The target is a hydrogenase maturation protease from Nitrososphaerota.

Target sequence: MSWREELEKLLAGIPEGGEIVFIGIGNPLRGDDGIGVWIAERLKSAIRRDDVEVFPIGDRVDLLPRILREREPRLIIFFDAADFGGEAGEVKLMPASEASGKTVSTHDIPIELMLKISGVGAPAYVISVQAASIAFGEKLSQRVLKAGEKILEFLAEKLSADRS

Starting nanobody, numbered sequentially along the chain: QVQLVESGGGLVQAGGSLRLSCAASGFIPAIALMHWYRQAPGKEREWVAAIITSDGYTHYADSVKGRFTISRDNAKNTVYLQMNSLKPEDTAVYYCNVLQLNDSDLLDRYWGQGTQVTVSA

Predicted structure:
């Protein structure tokens, strides 16, 4: 099943009126490690729904408990750069418990543990983009940027559904 | 405030074992994350293992899974790291760290001073 098919199923499973929270993590100053924030910033600008909130938090994982405890989301989705052995720009959707060892952000506490300490019971997933380079001072690589654009286009379309 | 004191480091041959302790003084709330980090010479600090104080849930870095065990003694406010099958690559200063929610739903972080572990070939 492709990441688009999996993501579509997750979104369809949310009861009407259920809140979705998107969170972009990573370091924009370290090449492809900026892709999570890049996606979140643009998705935040593109979405005009009361039941969708987007937080491009970067490396401020200390904000997660406040964000999540105020909202009671039905689904939490992170955007992150990863190294899962794929080709640059390859996209995977994983449960947060499976993503913990694959993030390219050095020395971060695993997302799963941050969710547990925040007291959040909602399902959480990570949309991971295979990084090509995370060198300090570099811009996003073209393959990773294209992947981000595809993720953004898909979500903008699906979160604007039911306008027919 | 929380103060953390690590102990139990030392020199050990490859294949050997060590048990690290981290004694916490001060208030630790029911929900906190107690960690071990390590930093080898010339490298960035890396996360090793964690335990959640309220339910004892544990999580490990892939590099230590199956060899290291984190545990906690609630009565003594102490966290342990049992390190088995040690490799030269495990040589580092090991740091205890606590991450806990404050009254504003933000995370406070406290560090110990570290304990040296040296694994000889």
């Amino acid at each position: 099943m492709s990441w688009r098919e999996e993501l579509e199923k997750l979104l369809a499973g949310i009861p009407e009126g259920g809140e979705i929270v998107f969170i972009g993590i990573g370091n924009p100053l370290r090449g492809d490690d900026g892709i999570g924030v890049w996606i979140a910033e643009r998705l935040k600008s593109a979405i005009r729904r009361d039941d969708v909130e987007v937080f491009p938090i970067g490396d401020r994982v200390d904000l997660l408990p406040r964000i999540l405890r105020e909202r009671e989301p039905r689904l939490i989705i992170f955007f992150d750069a990863a190294d899962f052995g794929g080709e640059a720009g390859e996209v995977k959707l994983m449960p947060a418990s499976e993503a913990s060892g694959k993030t390219v952000s050095t020395h971060d506490i695993p997302i799963e543990l941050m969710l547990k300490i925040s007291g959040v019971g909602a399902p959480a997933y990570v949309i991971s983009v295979q990084a090509a380079s995370i060198a300090f001072g570099e811009k996003l690589s073209q393959r990773v940027l294209k992947a981000g654009e595809k993720i953004l286009e898909f979500l903008a379309e699906k979160l604007s559904a039911d306008r027919s | 405030q929380v103060q953390l004191v690590e102990s139990g480091g030392g020199l050990v041959q490859a294949g050997g074992s060590l048990r690290l302790s981290c004694a916490a003084s001060g208030f630790i709330p029911a929900i906190a994350l107690m960690h071990w980090y390590r930093q080898a010479p010339g490298k960035e600090r890396e996360w090793v293992a964690a335990i959640i104080t309220s339910d004892g849930y544990t999580h490990y870095a892939d590099s230590v899974k199956g060899r290291f065990t984190i545990s906690r003694d609630n009565a003594k406010n102490t966290v342990y790291l049992q390190m088995n099958s040690l490799k030269p690559e495990d040589t580092a200063v090991y740091y205890c760290n606590v991450l806990q929610l404050n009254d504003s739903d933000l995370l406070d972080r406290y560090w110990g001073q570290g304990t040296q572990v040296t694994v000889s070939a």

All structures here are computed, and every effect on binding is a prediction drawn from them, not a measurement.

The first mutant swaps the binder's aspartate 55 to tyrosine and leucine 106 to proline. This is predicted to render it far less potent than the parent sequence, the best design so far. Asp55 in CDR2 has no lasting contact to lose, whereas Leu106 in CDR3 rests against the target's Arg66. Proline could remove that packing and restrict the loop, but the mutant has no reliable pose in which to check.

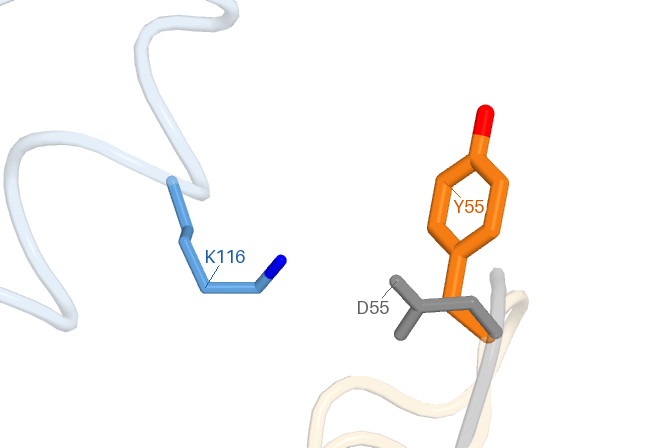
Aspartate 55 to tyrosine, overlaid on the parent's pose near the target's Lys116, with the old side chain gray, the new one orange and the target blue. Each close-up shows one of several predicted models, with close polar atoms joined by dashes; the text follows the consensus of the predictions, so the two can differ.

With leucine 33 to phenylalanine, tyrosine 57 to leucine and leucine 101 to phenylalanine, predicted affinity sinks far below the parent's. In the parent, Leu33 of CDR1 touches the target's Ile109 and Leu113, Tyr57 hydrogen-bonds to its Glu112, and Leu101 lies against its Pro65. The mutant cannot be placed with confidence, so we cannot tell which swap matters.

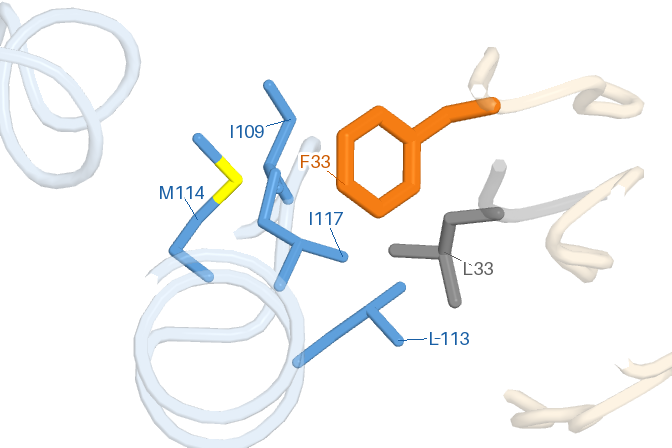
Leucine 33 to phenylalanine beside the target's Ile109, Leu113, Met114 and Ile117.

Swapping leucine 101 to proline and leucine 106 to glycine greatly weakens predicted binding. These CDR3 leucines cover the target's Pro65 and Arg66. Proline constrains a backbone, while glycine loosens it and offers no side chain, so both loop shape and packing may suffer. Again no dependable pose emerges.

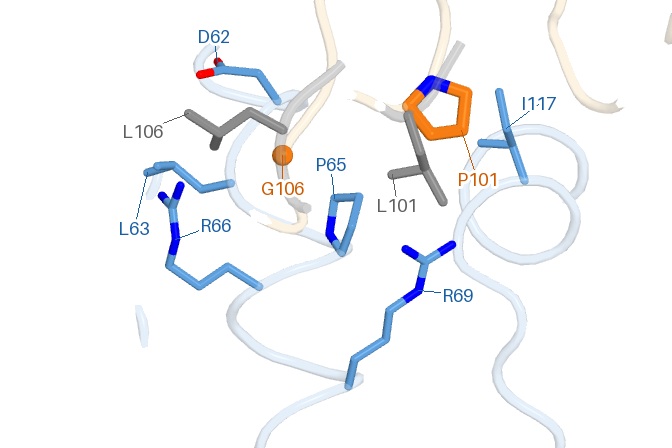
Leucine 101 to proline and leucine 106 to glycine, with the target's Pro65, Arg66 and their neighbors.

Alanine 32 to leucine with arginine 109 to histidine is expected to make the binder less potent. The original residues only graze the target's Ile117 and Ile109, respectively, and the mutant's pose is uncertain. The contacts do not explain this loss, and the starting sequence remains the parent.

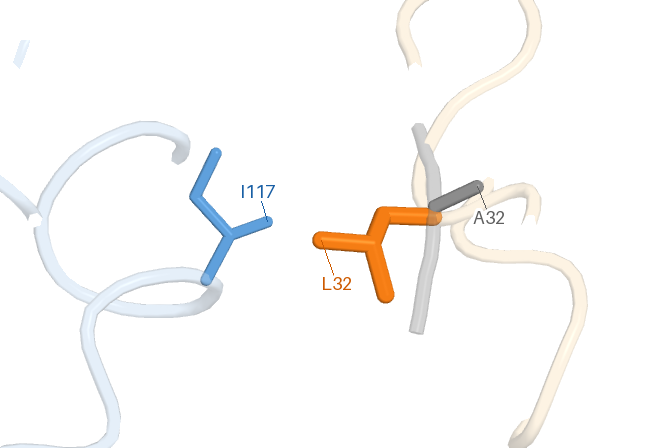
Alanine 32 to leucine near the target's Ile117.

For histidine 59 to glutamine with serine 104 to tryptophan, affinity probably stays level with the parent's. Gln59 still packs against the target's Pro110 and Leu113, and its amide adds hydrogen bonds to Ser100 and Glu112. Trp104 keeps a backbone hydrogen bond to the target's Arg66, which needs no particular side chain. Extra hydrogen bonds need not pay, perhaps because polar groups must give up water to form them. Neither swap is kept.

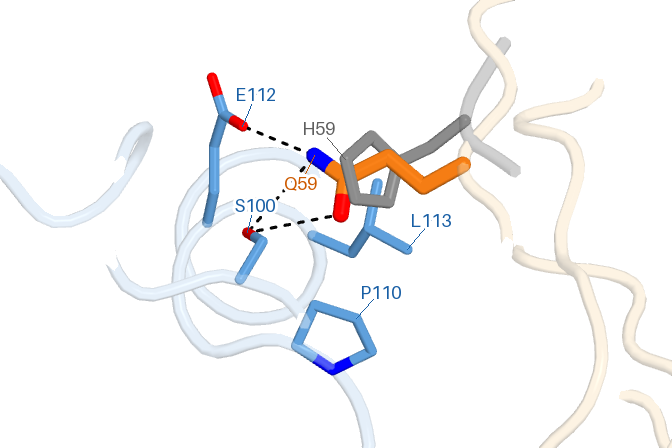
Histidine 59 to glutamine among the target's Ser100, Pro110, Glu112 and Leu113.

Histidine 35 to valine with leucine 99 to methionine strengthens predicted binding. Both original residues touch the target's Ile109. Met99 keeps that contact, while the smaller Val35 makes no steady one. The framework's Tyr37 now packs against the target's Asp108 and hydrogen-bonds to its backbone, although Ser104 loses its bond to Arg66. Replacing a polar ring and adding a flexible nonpolar chain may let this face settle better around the isoleucine. This mutant becomes the parent sequence.

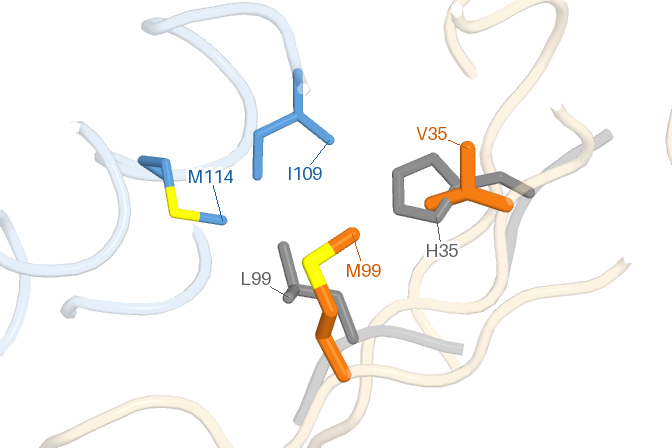
Leucine 99 to methionine and histidine 35 to valine, with the target's Ile109 and Met114.

Tyrosine 57 to serine with serine 104 to aspartate renders the binder more potent in the prediction. Ser57 gives up the tyrosine's hydrogen bond to the target's Glu112 and its packing on Leu113 and Lys116, and only brushes that lysine. Asp104 restores the backbone bond to the target's Arg66, and its negative charge plausibly suits the nearby arginines. Elsewhere, the binder's Glu44 gains a salt bridge to the target's Arg30. Both swaps carry forward, with the credit undivided.

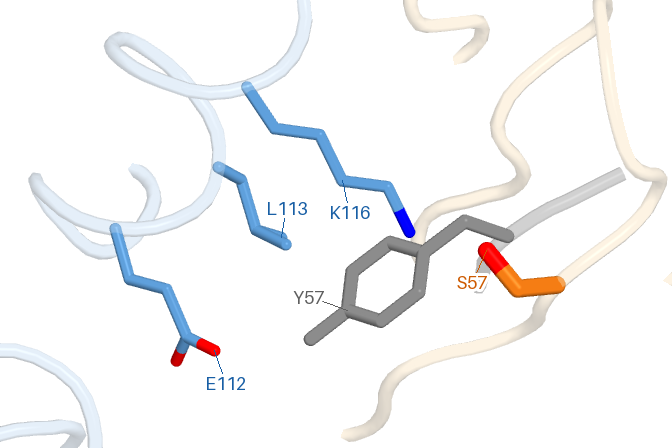
Tyrosine 57 to serine beside the target's Glu112, Leu113 and Lys116.

With alanine 32 to phenylalanine, histidine 59 to tyrosine and leucine 106 to histidine, affinity probably falls below the parent's. Phe32 hardly reaches the target's Ile117, and Tyr59 simply keeps the contact with Leu113. His106 loses the leucine's packing on the target's Leu63 and Arg66, while the binder's Ile31 and Leu33 let go of Ile117. The lost nonpolar contact is a likely cost.

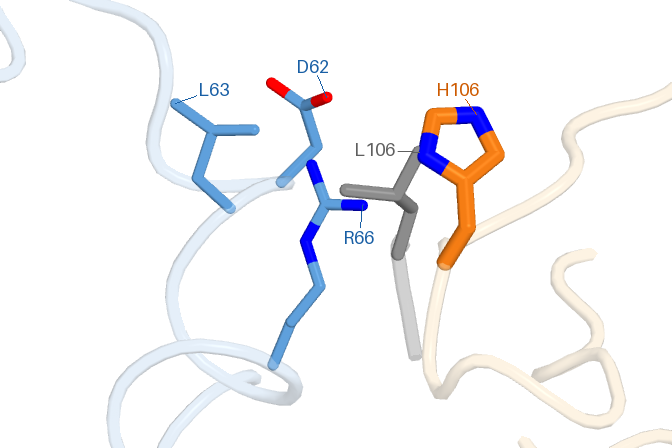
Leucine 106 to histidine near the target's Asp62, Leu63 and Arg66.

Leucine 33 to arginine with serine 57 to asparagine sharply weakens predicted binding, and no trustworthy pose results. Ser57 has little contact to lose, but Leu33 sits on the target's Ile109, Leu113 and Ile117. Burying a charge in such a hydrophobic patch is costly, which makes arginine the likelier cause.

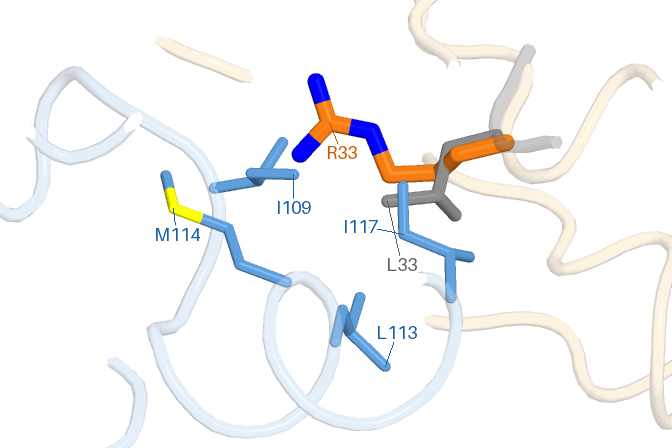
Leucine 33 to arginine, overlaid on the parent's pose, with the target's Ile109, Leu113, Met114 and Ile117.

Aspartate 104 to serine, aspartate 105 to glycine and leucine 106 to glycine are together predicted to leave the binder less potent. In the parent, both aspartates make backbone hydrogen bonds with the target's Arg66, Asp105 forms a salt bridge with Arg69, and Leu106 packs on Leu63 and Arg66. The replacements only skim this helix. The loop appears to lose charge pairing, packing and rigidity at once.

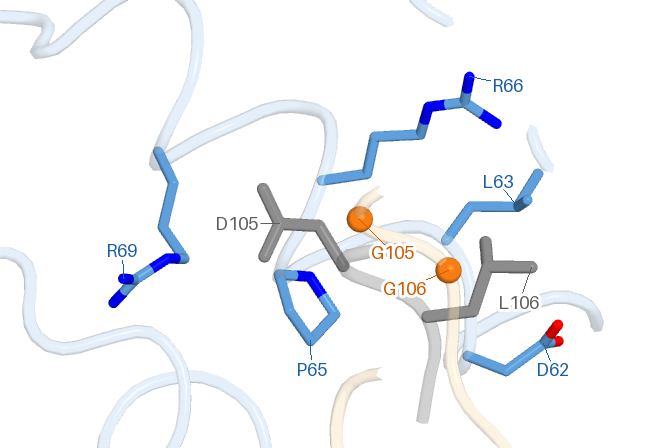
Aspartate 105 and leucine 106 to glycine, facing the target's Leu63, Arg66, Arg69 and their neighbors.

The mutant with isoleucine 31 to asparagine, isoleucine 52 to histidine and leucine 101 to valine probably rises above the parent in affinity. Asn31 still packs against the target's Ile117 and adds a hydrogen bond to its backbone, which an isoleucine side chain cannot do. His52 keeps the contact with the target's Lys116, and Ser57 now hydrogen-bonds to that lysine. Val101 holds on to the target's Pro65 but no longer reaches Arg69. The added polar contacts may account for the gain, and all three swaps enter the parent sequence.

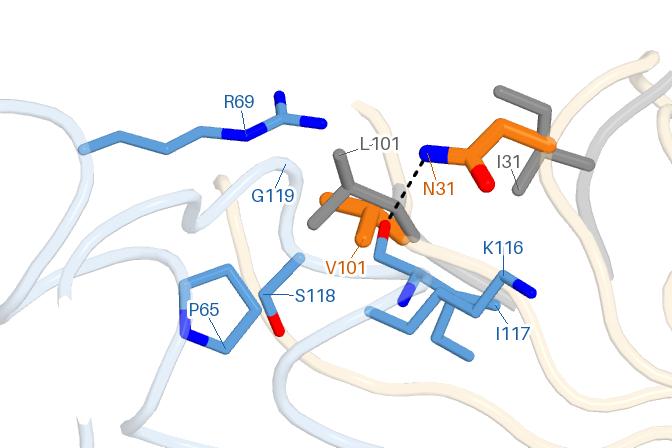
Leucine 101 to valine and isoleucine 31 to asparagine, with the target's Pro65, Arg69 and Lys116 through Gly119.

Leucine 33 to phenylalanine with arginine 109 to tryptophan leaves predicted binding about unchanged. Phe33 covers the target's Leu113 and Ile117 and also reaches Lys116, so a ring can fit here. Trp109 trades a salt bridge with the target's Asp108 for packing against Asp62, and the binder's Tyr37 loses its bond to Asp108. Added packing may offset the lost polar contacts. The parent is retained.

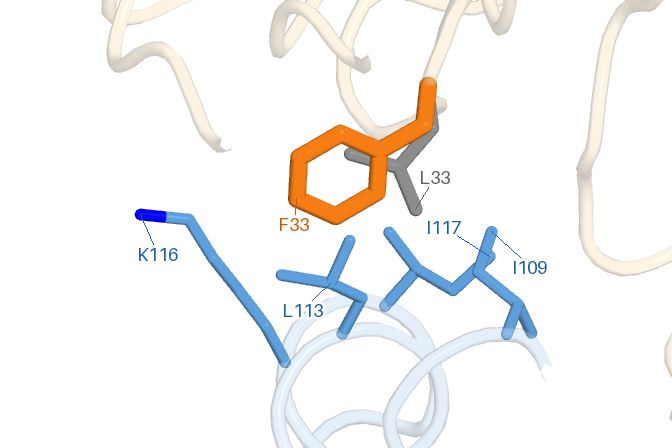
Leucine 33 to phenylalanine with the target's Ile109, Leu113, Lys116 and Ile117.

Methionine 99 to asparagine with aspartate 105 to serine makes the binder much less potent, by prediction. The pose shifts, and Asn99 touches the target's Met114 instead of Ile109 and Ile117. Ser105 loses the aspartate's hold on the target's Arg66 and Arg69. Asp104 takes over salt bridges to those arginines, but Leu106 comes away from the target. Charge pairing alone apparently cannot make up for the lost fit.

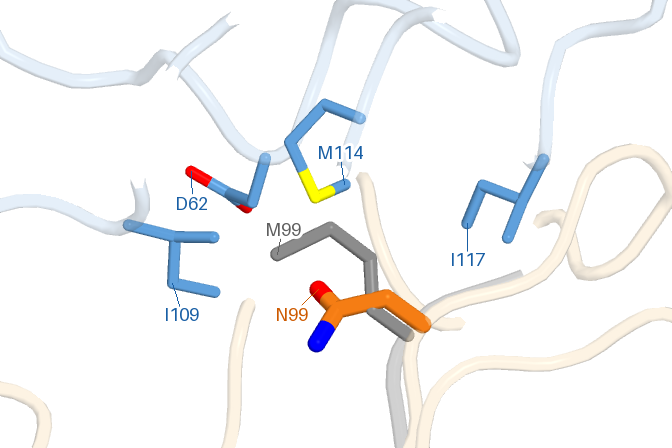
Methionine 99 to asparagine, with the old binder overlaid on the new pose, near the target's Asp62, Ile109, Met114 and Ile117.

With asparagine 31 to phenylalanine, aspartate 55 to alanine and serine 57 to valine, expected affinity drops below the parent's. Phe31 cannot hydrogen-bond to the backbone of the target's Ile117 and scarcely touches it. In this parent, Asp55 forms a salt bridge with the target's Lys116 and Ser57 hydrogen-bonds to it, and their replacements do neither. This end of the helix seems to prefer polar partners.

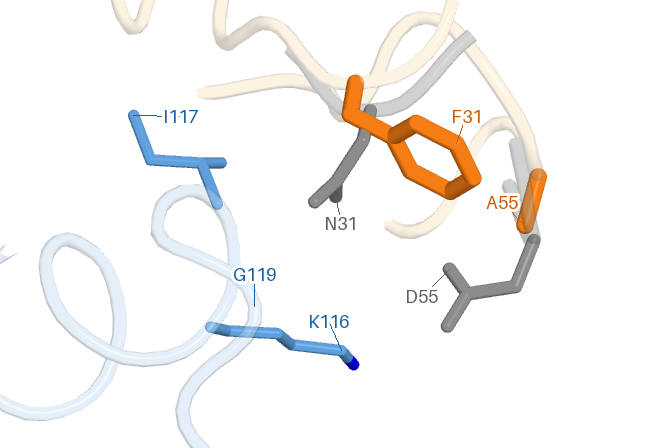
Asparagine 31 to phenylalanine and aspartate 55 to alanine, near the target's Lys116, Ile117 and Gly119.

Asparagine 31 to leucine, alanine 32 to aspartate and methionine 99 to tyrosine greatly weaken modeled binding. Leu31 loses contact with the target's Ile117, while Asp32 brings a charge against that nonpolar residue. Tyr99 keeps the target's Ile109 but not Ile117, perhaps because a rigid ring adapts less well than methionine. The framework's Trp47 and Tyr37 also lose bonds to the target's His107 and Asp108, respectively.

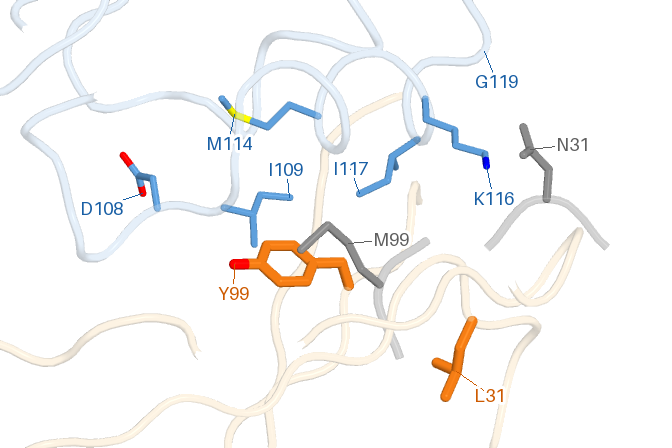
Methionine 99 to tyrosine and asparagine 31 to leucine, with the target's Ile109, Ile117 and surrounding residues.

Alanine 50 to leucine with arginine 109 to leucine is predicted to render the binder far less potent. In CDR2, Leu50 packs on the target's Ile109 and Leu113, where alanine makes only glancing contact. The binder's Leu109 loses the salt bridge to the target's Asp108, and hydrogen bonds from Tyr37, Trp47 and Ser57 disappear. Since the Trp109 mutant loses that bridge without a net cost, crowding by Leu50 may contribute, though no mutant tests it alone.

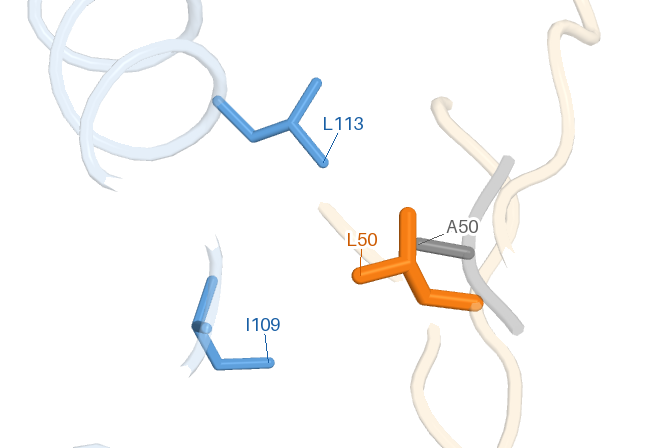
Alanine 50 to leucine beside the target's Ile109 and Leu113.

For asparagine 31 to aspartate with leucine 106 to glycine, affinity probably sinks far below the parent's. Aspartate resembles asparagine in shape but lacks the amide hydrogens to donate to a backbone carbonyl, and the bond to the target's Ile117 is lost. Gly106 gives up the packing on the target's Leu63 and Arg66, and the framework loses contacts with His107. Either swap could contribute.

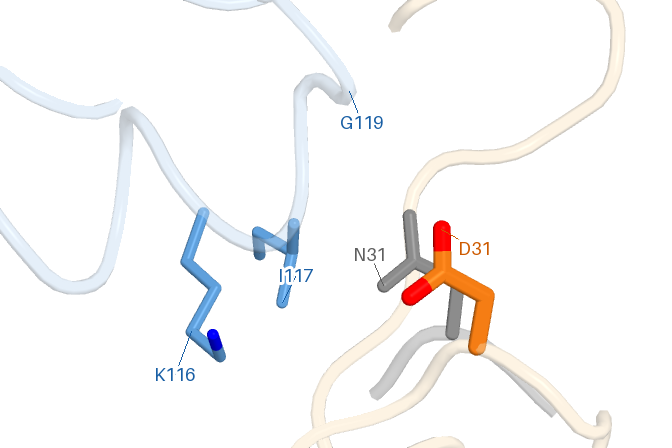
Asparagine 31 to aspartate near the target's Lys116, Ile117 and Gly119.

The best design overall is the parent sequence carrying Asn31, Val35, His52, Ser57, Met99, Val101 and Asp104. Its interface is modeled with confidence, and it is predicted to bind far better than the starting nanobody.

Final sequence: QVQLVESGGGLVQAGGSLRLSCAASGFIPANALMVWYRQAPGKEREWVAAIHTSDGSTHYADSVKGRFTISRDNAKNTVYLQMNSLKPEDTAVYYCNVMQVNDDDLLDRYWGQGTQVTVSA

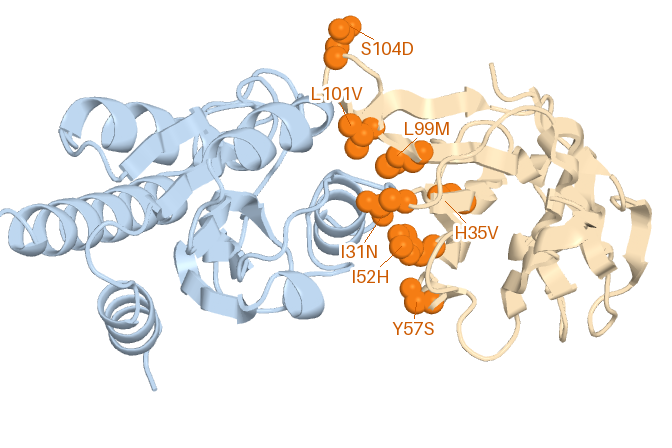
The final complex, with the target pale blue, the binder pale orange and the side chains that differ from the start as orange spheres.

The predictions favor a nonpolar center with well-placed polar groups around it, although swaps made in groups leave each position's role an inference. The target's Ile109, Leu113, Met114 and Ile117 want hydrophobic partners, here the binder's Leu33, Val35, Met99 and Leu107. At the rim, Asn31 bonds to the backbone of the target's Ile117, and Asp55 and Ser57 engage its Lys116. The binder's Tyr37, Trp47 and Arg109 hold the target's loop at His107 and Asp108. Along the helix from the target's Asp62 to Arg69, the favored CDR3 has a compact Val101, aspartates at 104 and 105, and a leucine at 106.

The predictions argue against a positive charge at binder position 33, a polar residue or a ring at 99, and extra bulk at 32 or 50. They also disfavor proline or glycine in this stretch of CDR3, and replacing Asn31, Asp55, Asp105 or Leu106, since every mutant that does so is predicted to bind more weakly than its parent.